The target is a phage protein from Eubacteriales, possibly a single domain of it: MNVNQKIENALSDLVAGNIWPLACPLEEKPNTFAVYMIERTTPADYGDDSHSEWIQHLEITWFSRSASGSKRKPVNYLAAEEKIIAALETAGFTVKNSIPGYEGDTGYTTCTITFCIRKEQ

The starting minibinder is: MKLTEEERIKKAVEEAEKVAKELNLPPASRDAVRRMARSAGRSGVKPSKKEIIEKFEEYVDQLDEHPEEIYGKIRDDLRKFIKKLKEENQ

All structures and binding effects here are computed predictions; none were measured.

Is M36F/H66N an upgrade? No, it is predicted to be a large downgrade. In the starting binder, Met36 grazes the target's Leu22 and Met37, while His66, in a loop, hydrogen-bonds to the target's Glu8 and leans on Pro21. The mutant has no reliably modelled binding position, so contacts cannot tell us which replacement is responsible. The starting design remains the parent sequence.

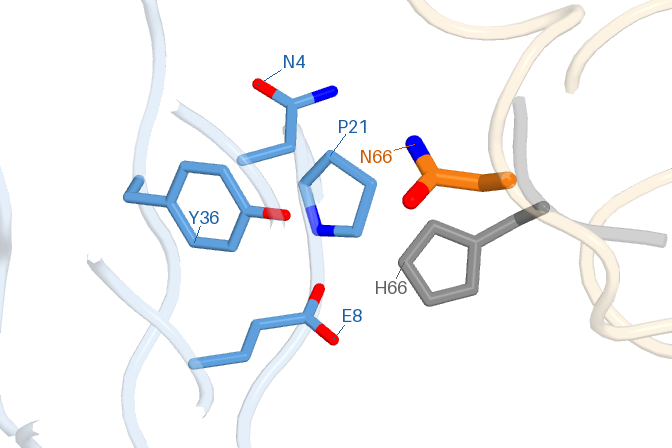
H66N laid onto the earlier design's pose near target Asn4, Glu8, Pro21 and Tyr36, with the old side chain gray, the new one orange and target residues blue. Throughout, dashed lines are the polar contacts of just the one model drawn; the text goes by what most predictions agree on, which may be fewer bonds.

Does M36F/Y59H strengthen the binder's hold on the target? No, predicted binding gets weaker. Phe36, in helix 2, rests against the target's Leu22 and Met37, but position 59 in helix 3 gives up those same residues. His59 instead touches target Ile38 and Glu39, its backbone hydrogen bond moving from Glu39 to Ile38. Either replacement could be at fault, and neither is kept.

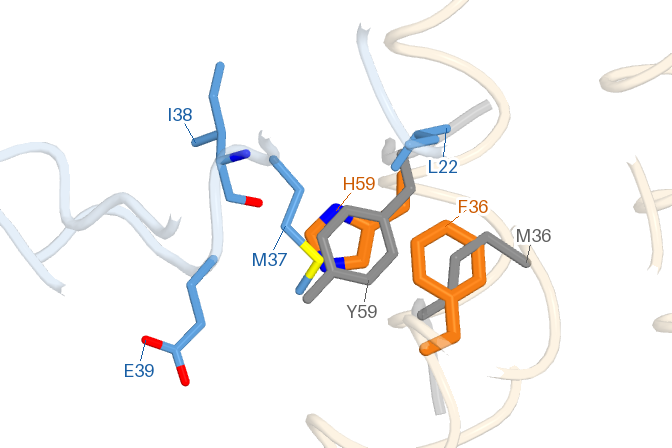
Y59H and M36F with target Leu22, Met37, Ile38 and Glu39.

Would S39D/R42A make the binder better? Probably not; it looks worse in the prediction. The binder's Arg42 forms salt bridges with the target's Glu39 and Glu59, which alanine cannot do. Asp39 keeps serine's contact with target Met37 but puts a negative charge near target Glu39. Together they likely leave helix 2 poorly matched to this acidic patch, and the parent sequence stays.

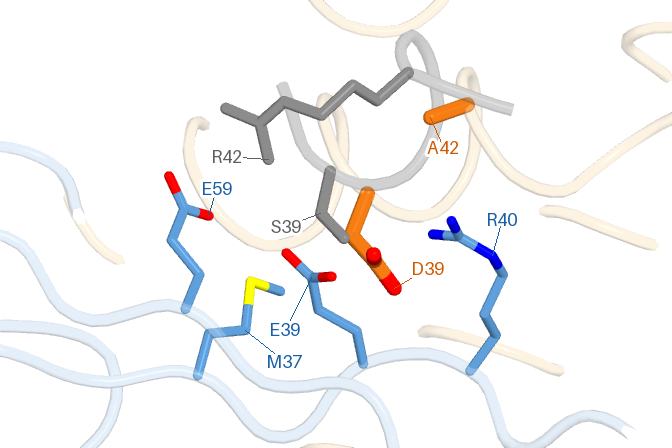
S39D and R42A with target Met37, Glu39, Arg40 and Glu59.

Does R35L/K55R improve binding, or is it a liability? Neither; it is predicted to be neutral and is not kept. The binder's Leu35 covers target Leu22, Val35 and Met37 as arginine does, minus the hydrogen bond to Leu22's backbone. Arg55 loses lysine's bond to the target's Glu39 backbone and sits near the like-charged Arg40. A new hydrogen bond from binder Ser39 to target Glu59 may compensate.

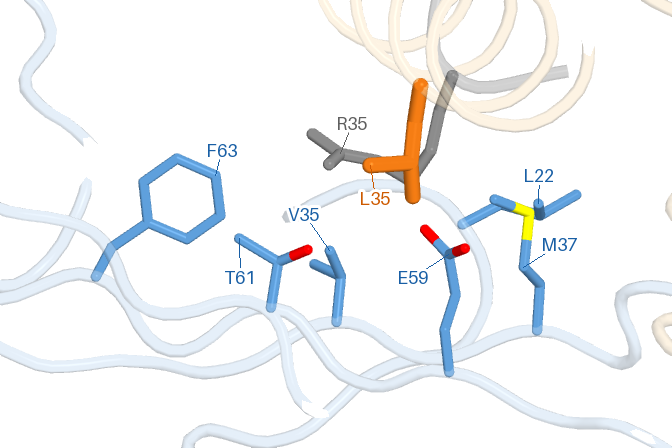
R35L with target Leu22, Val35, Met37, Glu59, Thr61 and Phe63.

Would dropping K55L/Y59Q from the panel mean missing a better binder? Yes, it is predicted to bind better, and it becomes the parent sequence. The binder's Leu55 trades a hydrogen bond for contact with target Arg40, removing a positive charge from that neighborhood. Gln59 gives up tyrosine's contacts with target Leu22 and Met37 but hydrogen-bonds to the backbone of Ile38 and Glu39. An amide plausibly suits that exposed strand, though the replacements share the credit.

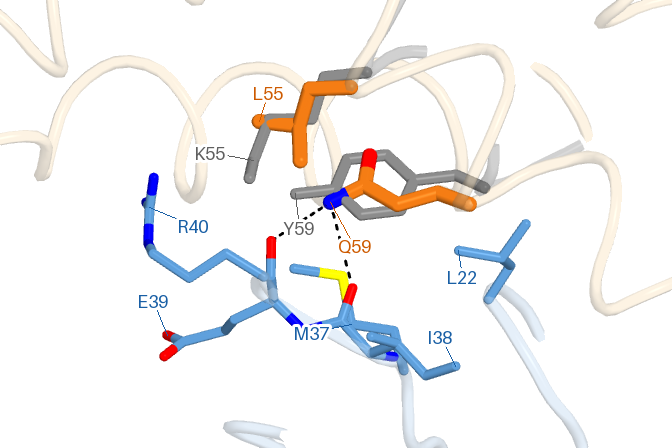
Y59Q and K55L with target Leu22, Met37, Ile38, Glu39 and Arg40.

Is Q59H/Y71L an upgrade? No, the prediction is more of a sidegrade, so the parent sequence stands. The binder's His59 keeps the bond to the target's Ile38 backbone, loses that to Glu39, and picks up Leu22 and Met37. In helix 4, Leu71 gives up tyrosine's hydrogen bond and contact with target Trp20, lying against Pro21 and Pro25. The gains and losses may cancel.

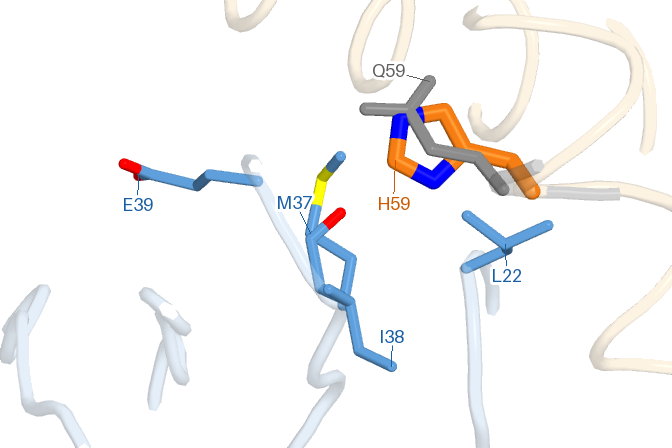
Q59H with target Leu22, Met37, Ile38 and Glu39.

Does K2P/H66E tighten the binder's grip? Yes, predicted binding strengthens, and this is the new parent sequence. The replaced residues' own contacts don't explain why. Binder position 2 makes no lasting contact before or after, and Glu66 loses histidine's hydrogen bonds to target Glu8 and Tyr36, staying on Pro21 with its charge near Glu8. The benefit may be indirect: binder Met36 now meets target Leu22, and binder Tyr71 bonds to the backbone of target Pro21 and Ala23.

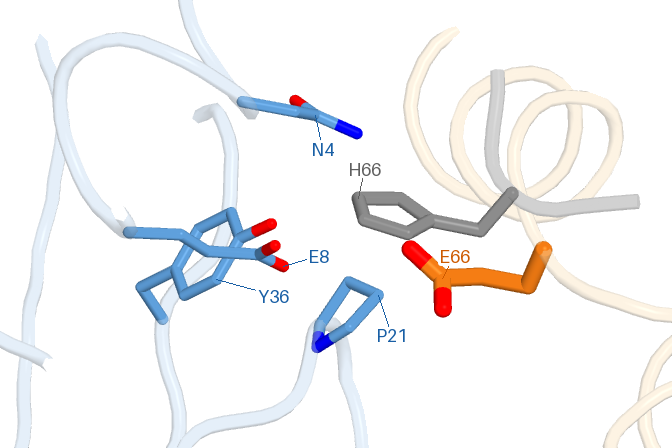
H66E with target Asn4, Glu8, Pro21 and Tyr36.

Would A32W/L63F make a better binder? Probably not; the modelled result is far worse, and it is set aside. The binder's Ala32 and Leu63 flank target Leu22. Trp32 adds a bond to Leu22's backbone and reaches target Met37, while Phe63 loses target Pro21. The whole binder shifts, and its Gln59 lets go of the target's Ile38 backbone, suggesting too much bulk around Leu22.

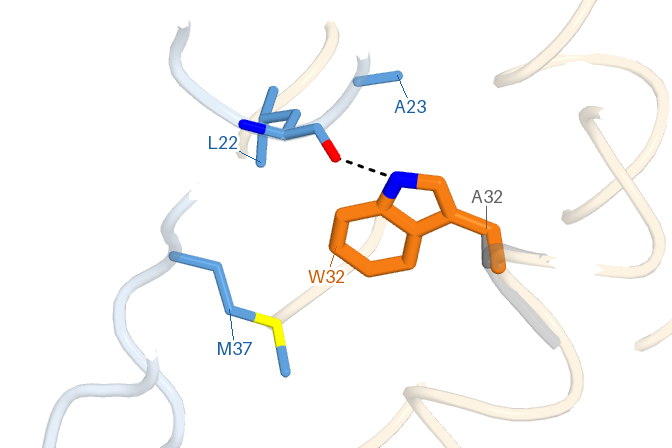
A32W with target Leu22, Ala23 and Met37, the old binder laid onto the new pose.

Is Q62Y/Y71L a help or a liability? Neither; predicted binding is about level, and the parent sequence is unchanged. The binder's Gln62 hydrogen-bonds to target Asn4 and the Ile38 backbone. Tyr62 still touches Ile38, holds Asn4 through its own backbone and finds a bond to target Gln56. Leu71 sheds tyrosine's backbone bonds and Trp20 contact but keeps the target's Pro21 and Pro25, which may be enough.

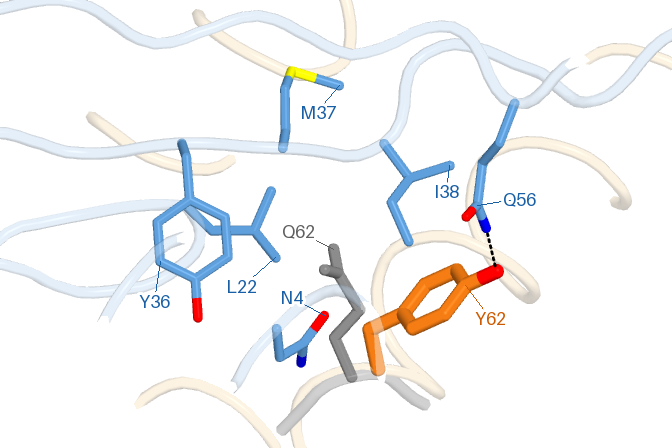
Q62Y with target Asn4, Leu22, Tyr36, Met37, Ile38 and Gln56.

Would leaving out A32I mean missing a better binder? No, predicted binding declines sharply, so it can go. Isoleucine touches target Ala23 as well as alanine's partner, Leu22. But the binder's Arg35 loses target Met37, its Met36 loses Leu22 and its Ile74 loses Pro25. The larger side chain seems to prop its neighbors away from the target.

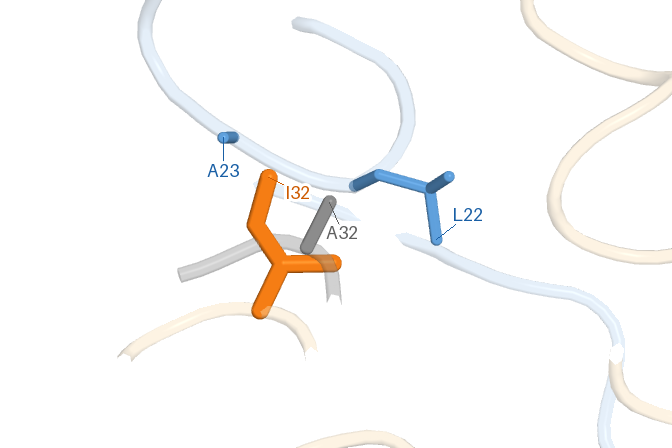
A32I with target Leu22 and Ala23.

Is A32V an upgrade? No, it is a predicted downgrade, though a milder one than isoleucine, and is not kept. Valine also reaches target Leu22 and Ala23, while binder Arg35 and Ser39 lose target Met37 and binder Met36 loses Leu22. Even this modest increase in size appears to unseat helix 2.

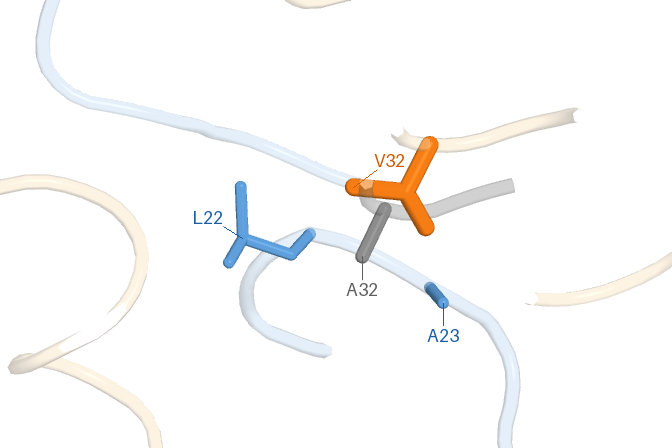
A32V with target Leu22 and Ala23.

Does A32V/Q62E strengthen the hold on the target? No, computed binding gets much weaker, and the parent sequence stays. Val32 again meets target Leu22 and Ala23. The binder's Glu62 keeps a bond to target Asn4 but loses Ile38, backbone bond included. Since this mutant fares worse than A32V alone, Q62E probably adds harm, perhaps because glutamate cannot donate a hydrogen bond as glutamine does.

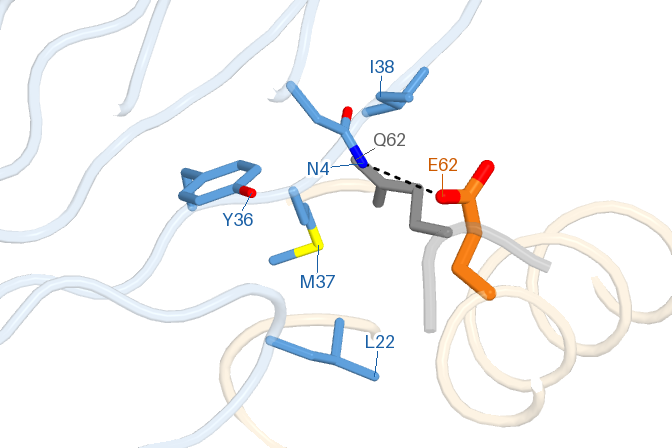
Q62E with target Asn4, Leu22, Tyr36, Met37 and Ile38.

Would A32L/E66F improve the binder? Probably not; it looks far worse in the model and is discarded. The binder's Phe66 keeps target Pro21 and removes the like charge near Glu8, and Leu32 still touches target Leu22. Yet helix 2 loses the same contacts as with A32V. Crowding at position 32 is the likely cause, though Phe66 could contribute.

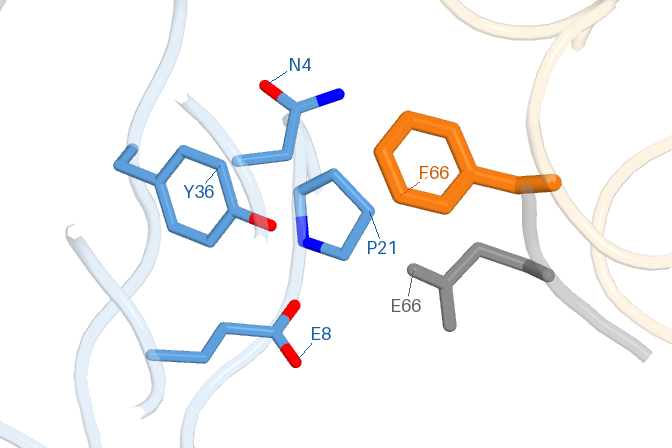
E66F with target Asn4, Glu8, Pro21 and Tyr36.

Does L55I/L63A improve binding, or is it a liability? Neither; it is predicted to be neutral, so the parent sequence holds. Binder position 55 only brushes the target with either side chain. Ala63 retains just a trace of leucine's contact with target Pro21 and Leu22, but binder Gln59 and Gln62 settle against target Met37, possibly making up the difference.

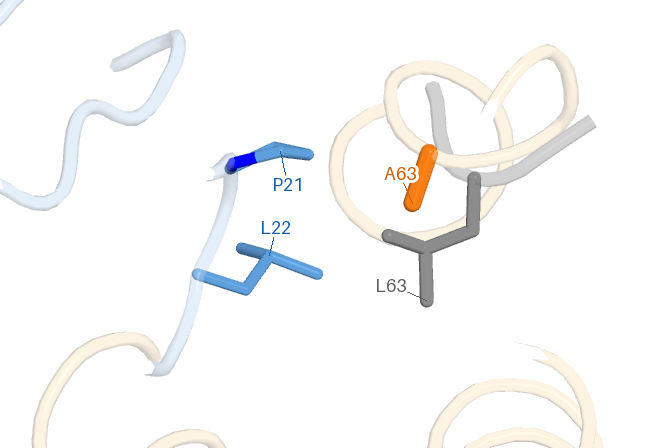
L63A with target Pro21 and Leu22.

Would skipping Y71F mean missing a better binder? Yes, it is expected to bind better, and it becomes the parent sequence. Removing the hydroxyl costs the hydrogen bonds to the target's Pro21 and Ala23 backbone, but the ring still nestles against Trp20, Pro21 and Pro25. Binder Gln62 also gains target Met37. Nonpolar contact seems to matter most here, and those bonds may not repay the cost of burying a polar group.

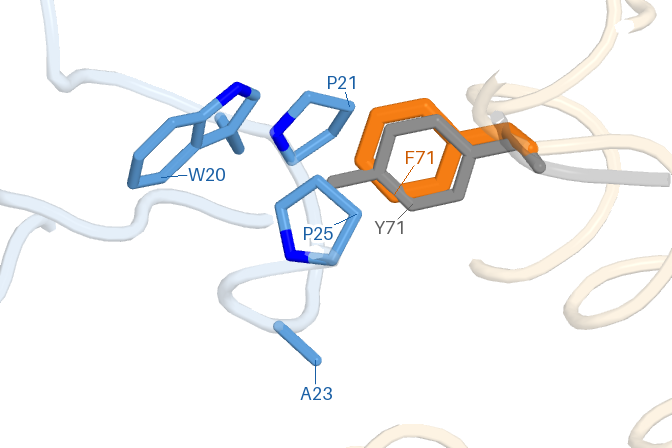
Y71F with target Trp20, Pro21, Ala23 and Pro25.

Is R35V/Q59V an upgrade? No, it is a large predicted downgrade and is not carried forward. Each valine touches the target's Leu22 and Met37, but binder position 35 loses its bond to the Leu22 backbone, and position 59 its bond to the Ile38 backbone. Binder Glu58 also leaves target Ile38 and Thr41. Valine's short reach and poor helix propensity may matter, since Leu35 lacks that bond too, yet appears in a neutral mutant.

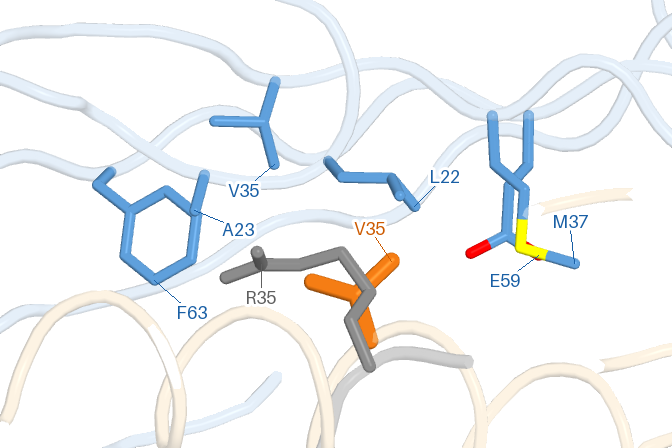
R35V with target Leu22, Ala23, Val35, Met37, Glu59 and Phe63.

Does I52V/I70L strengthen the binder's hold? No, predicted binding stays roughly where it was, as does the parent sequence. Binder position 52 has no persistent target contact either way, and Leu70 lies against target Pro25 just as isoleucine does. That proline seems to accept either nonpolar shape.

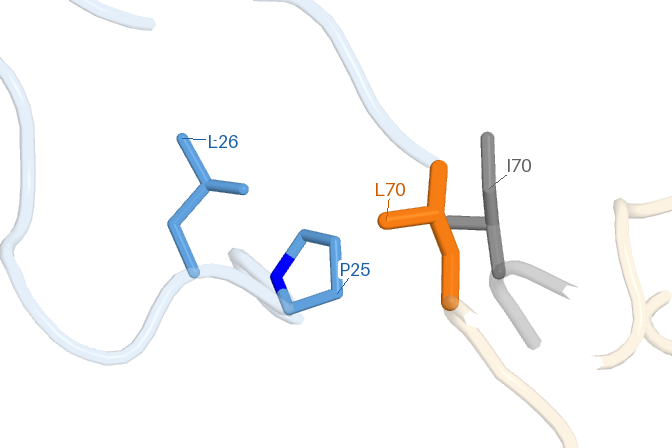
I70L with target Pro25 and Leu26.

Would Q59Y/F71Y make the binder better? Probably not; the prediction is worse, and the parent sequence is retained. The binder's Tyr59 contacts target Met37 and Glu39, swapping the Ile38 backbone bond for one to Glu39. Tyr71 regains its bonds to the target's Pro21 and Ala23 backbone but loses Trp20. The decline fits the benefit of Y71F alone, leaving Tyr59's share uncertain.

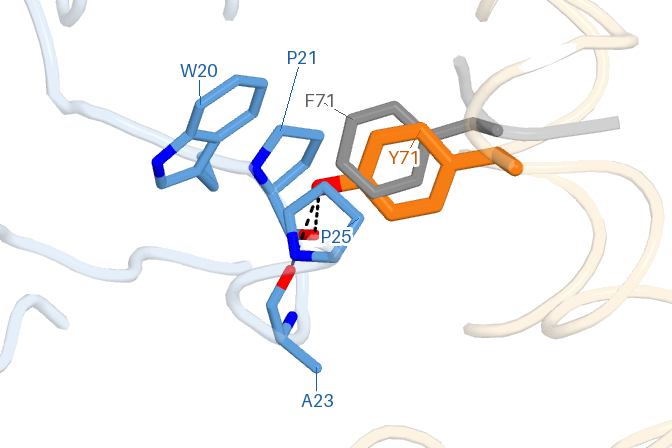
F71Y with target Trp20, Pro21, Ala23 and Pro25.

The best design carries K2P/K55L/Y59Q/H66E/Y71F and is predicted to bind far better than the start, with a confidently modelled interface: MPLTEEERIKKAVEEAEKVAKELNLPPASRDAVRRMARSAGRSGVKPSKKEIIELFEEQVDQLDEEPEEIFGKIRDDLRKFIKKLKEENQ

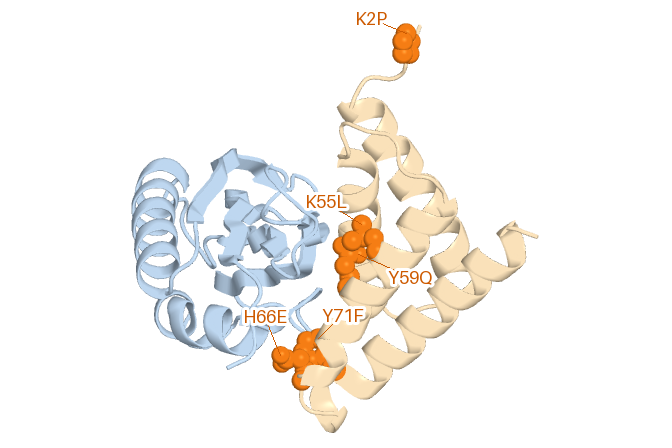
The final complex, with the target pale blue, the binder pale orange and side chains that differ from the start as orange spheres.

The predictions favor a close, nonpolar fit around the target's Trp20, Pro21, Leu22 and Pro25. On the binder, that means phenylalanine rather than tyrosine at 71, isoleucine or leucine at 70, and Met36, Leu63 and Ile74 around them, although 63 can shrink. Position 32 should stay alanine, as every larger residue tried there comes with weaker predicted binding.

Along the target's Met37 to Glu39 strand, the predictions favor side chains that can hydrogen-bond to the backbone, with glutamine at binder positions 59 and 62. Binder Arg35 spans target Leu22, Val35 and Met37, while binder Asp31 and Arg42 pair with target Lys29 and Glu59. Pro2, Leu55 and Glu66 come with improved mutants, but their individual value is unresolved. The changes to avoid are added bulk at 32, glutamate at 62, paired valines at 35 and 59, and making helix 2 more negative opposite the target's Glu39 and Glu59.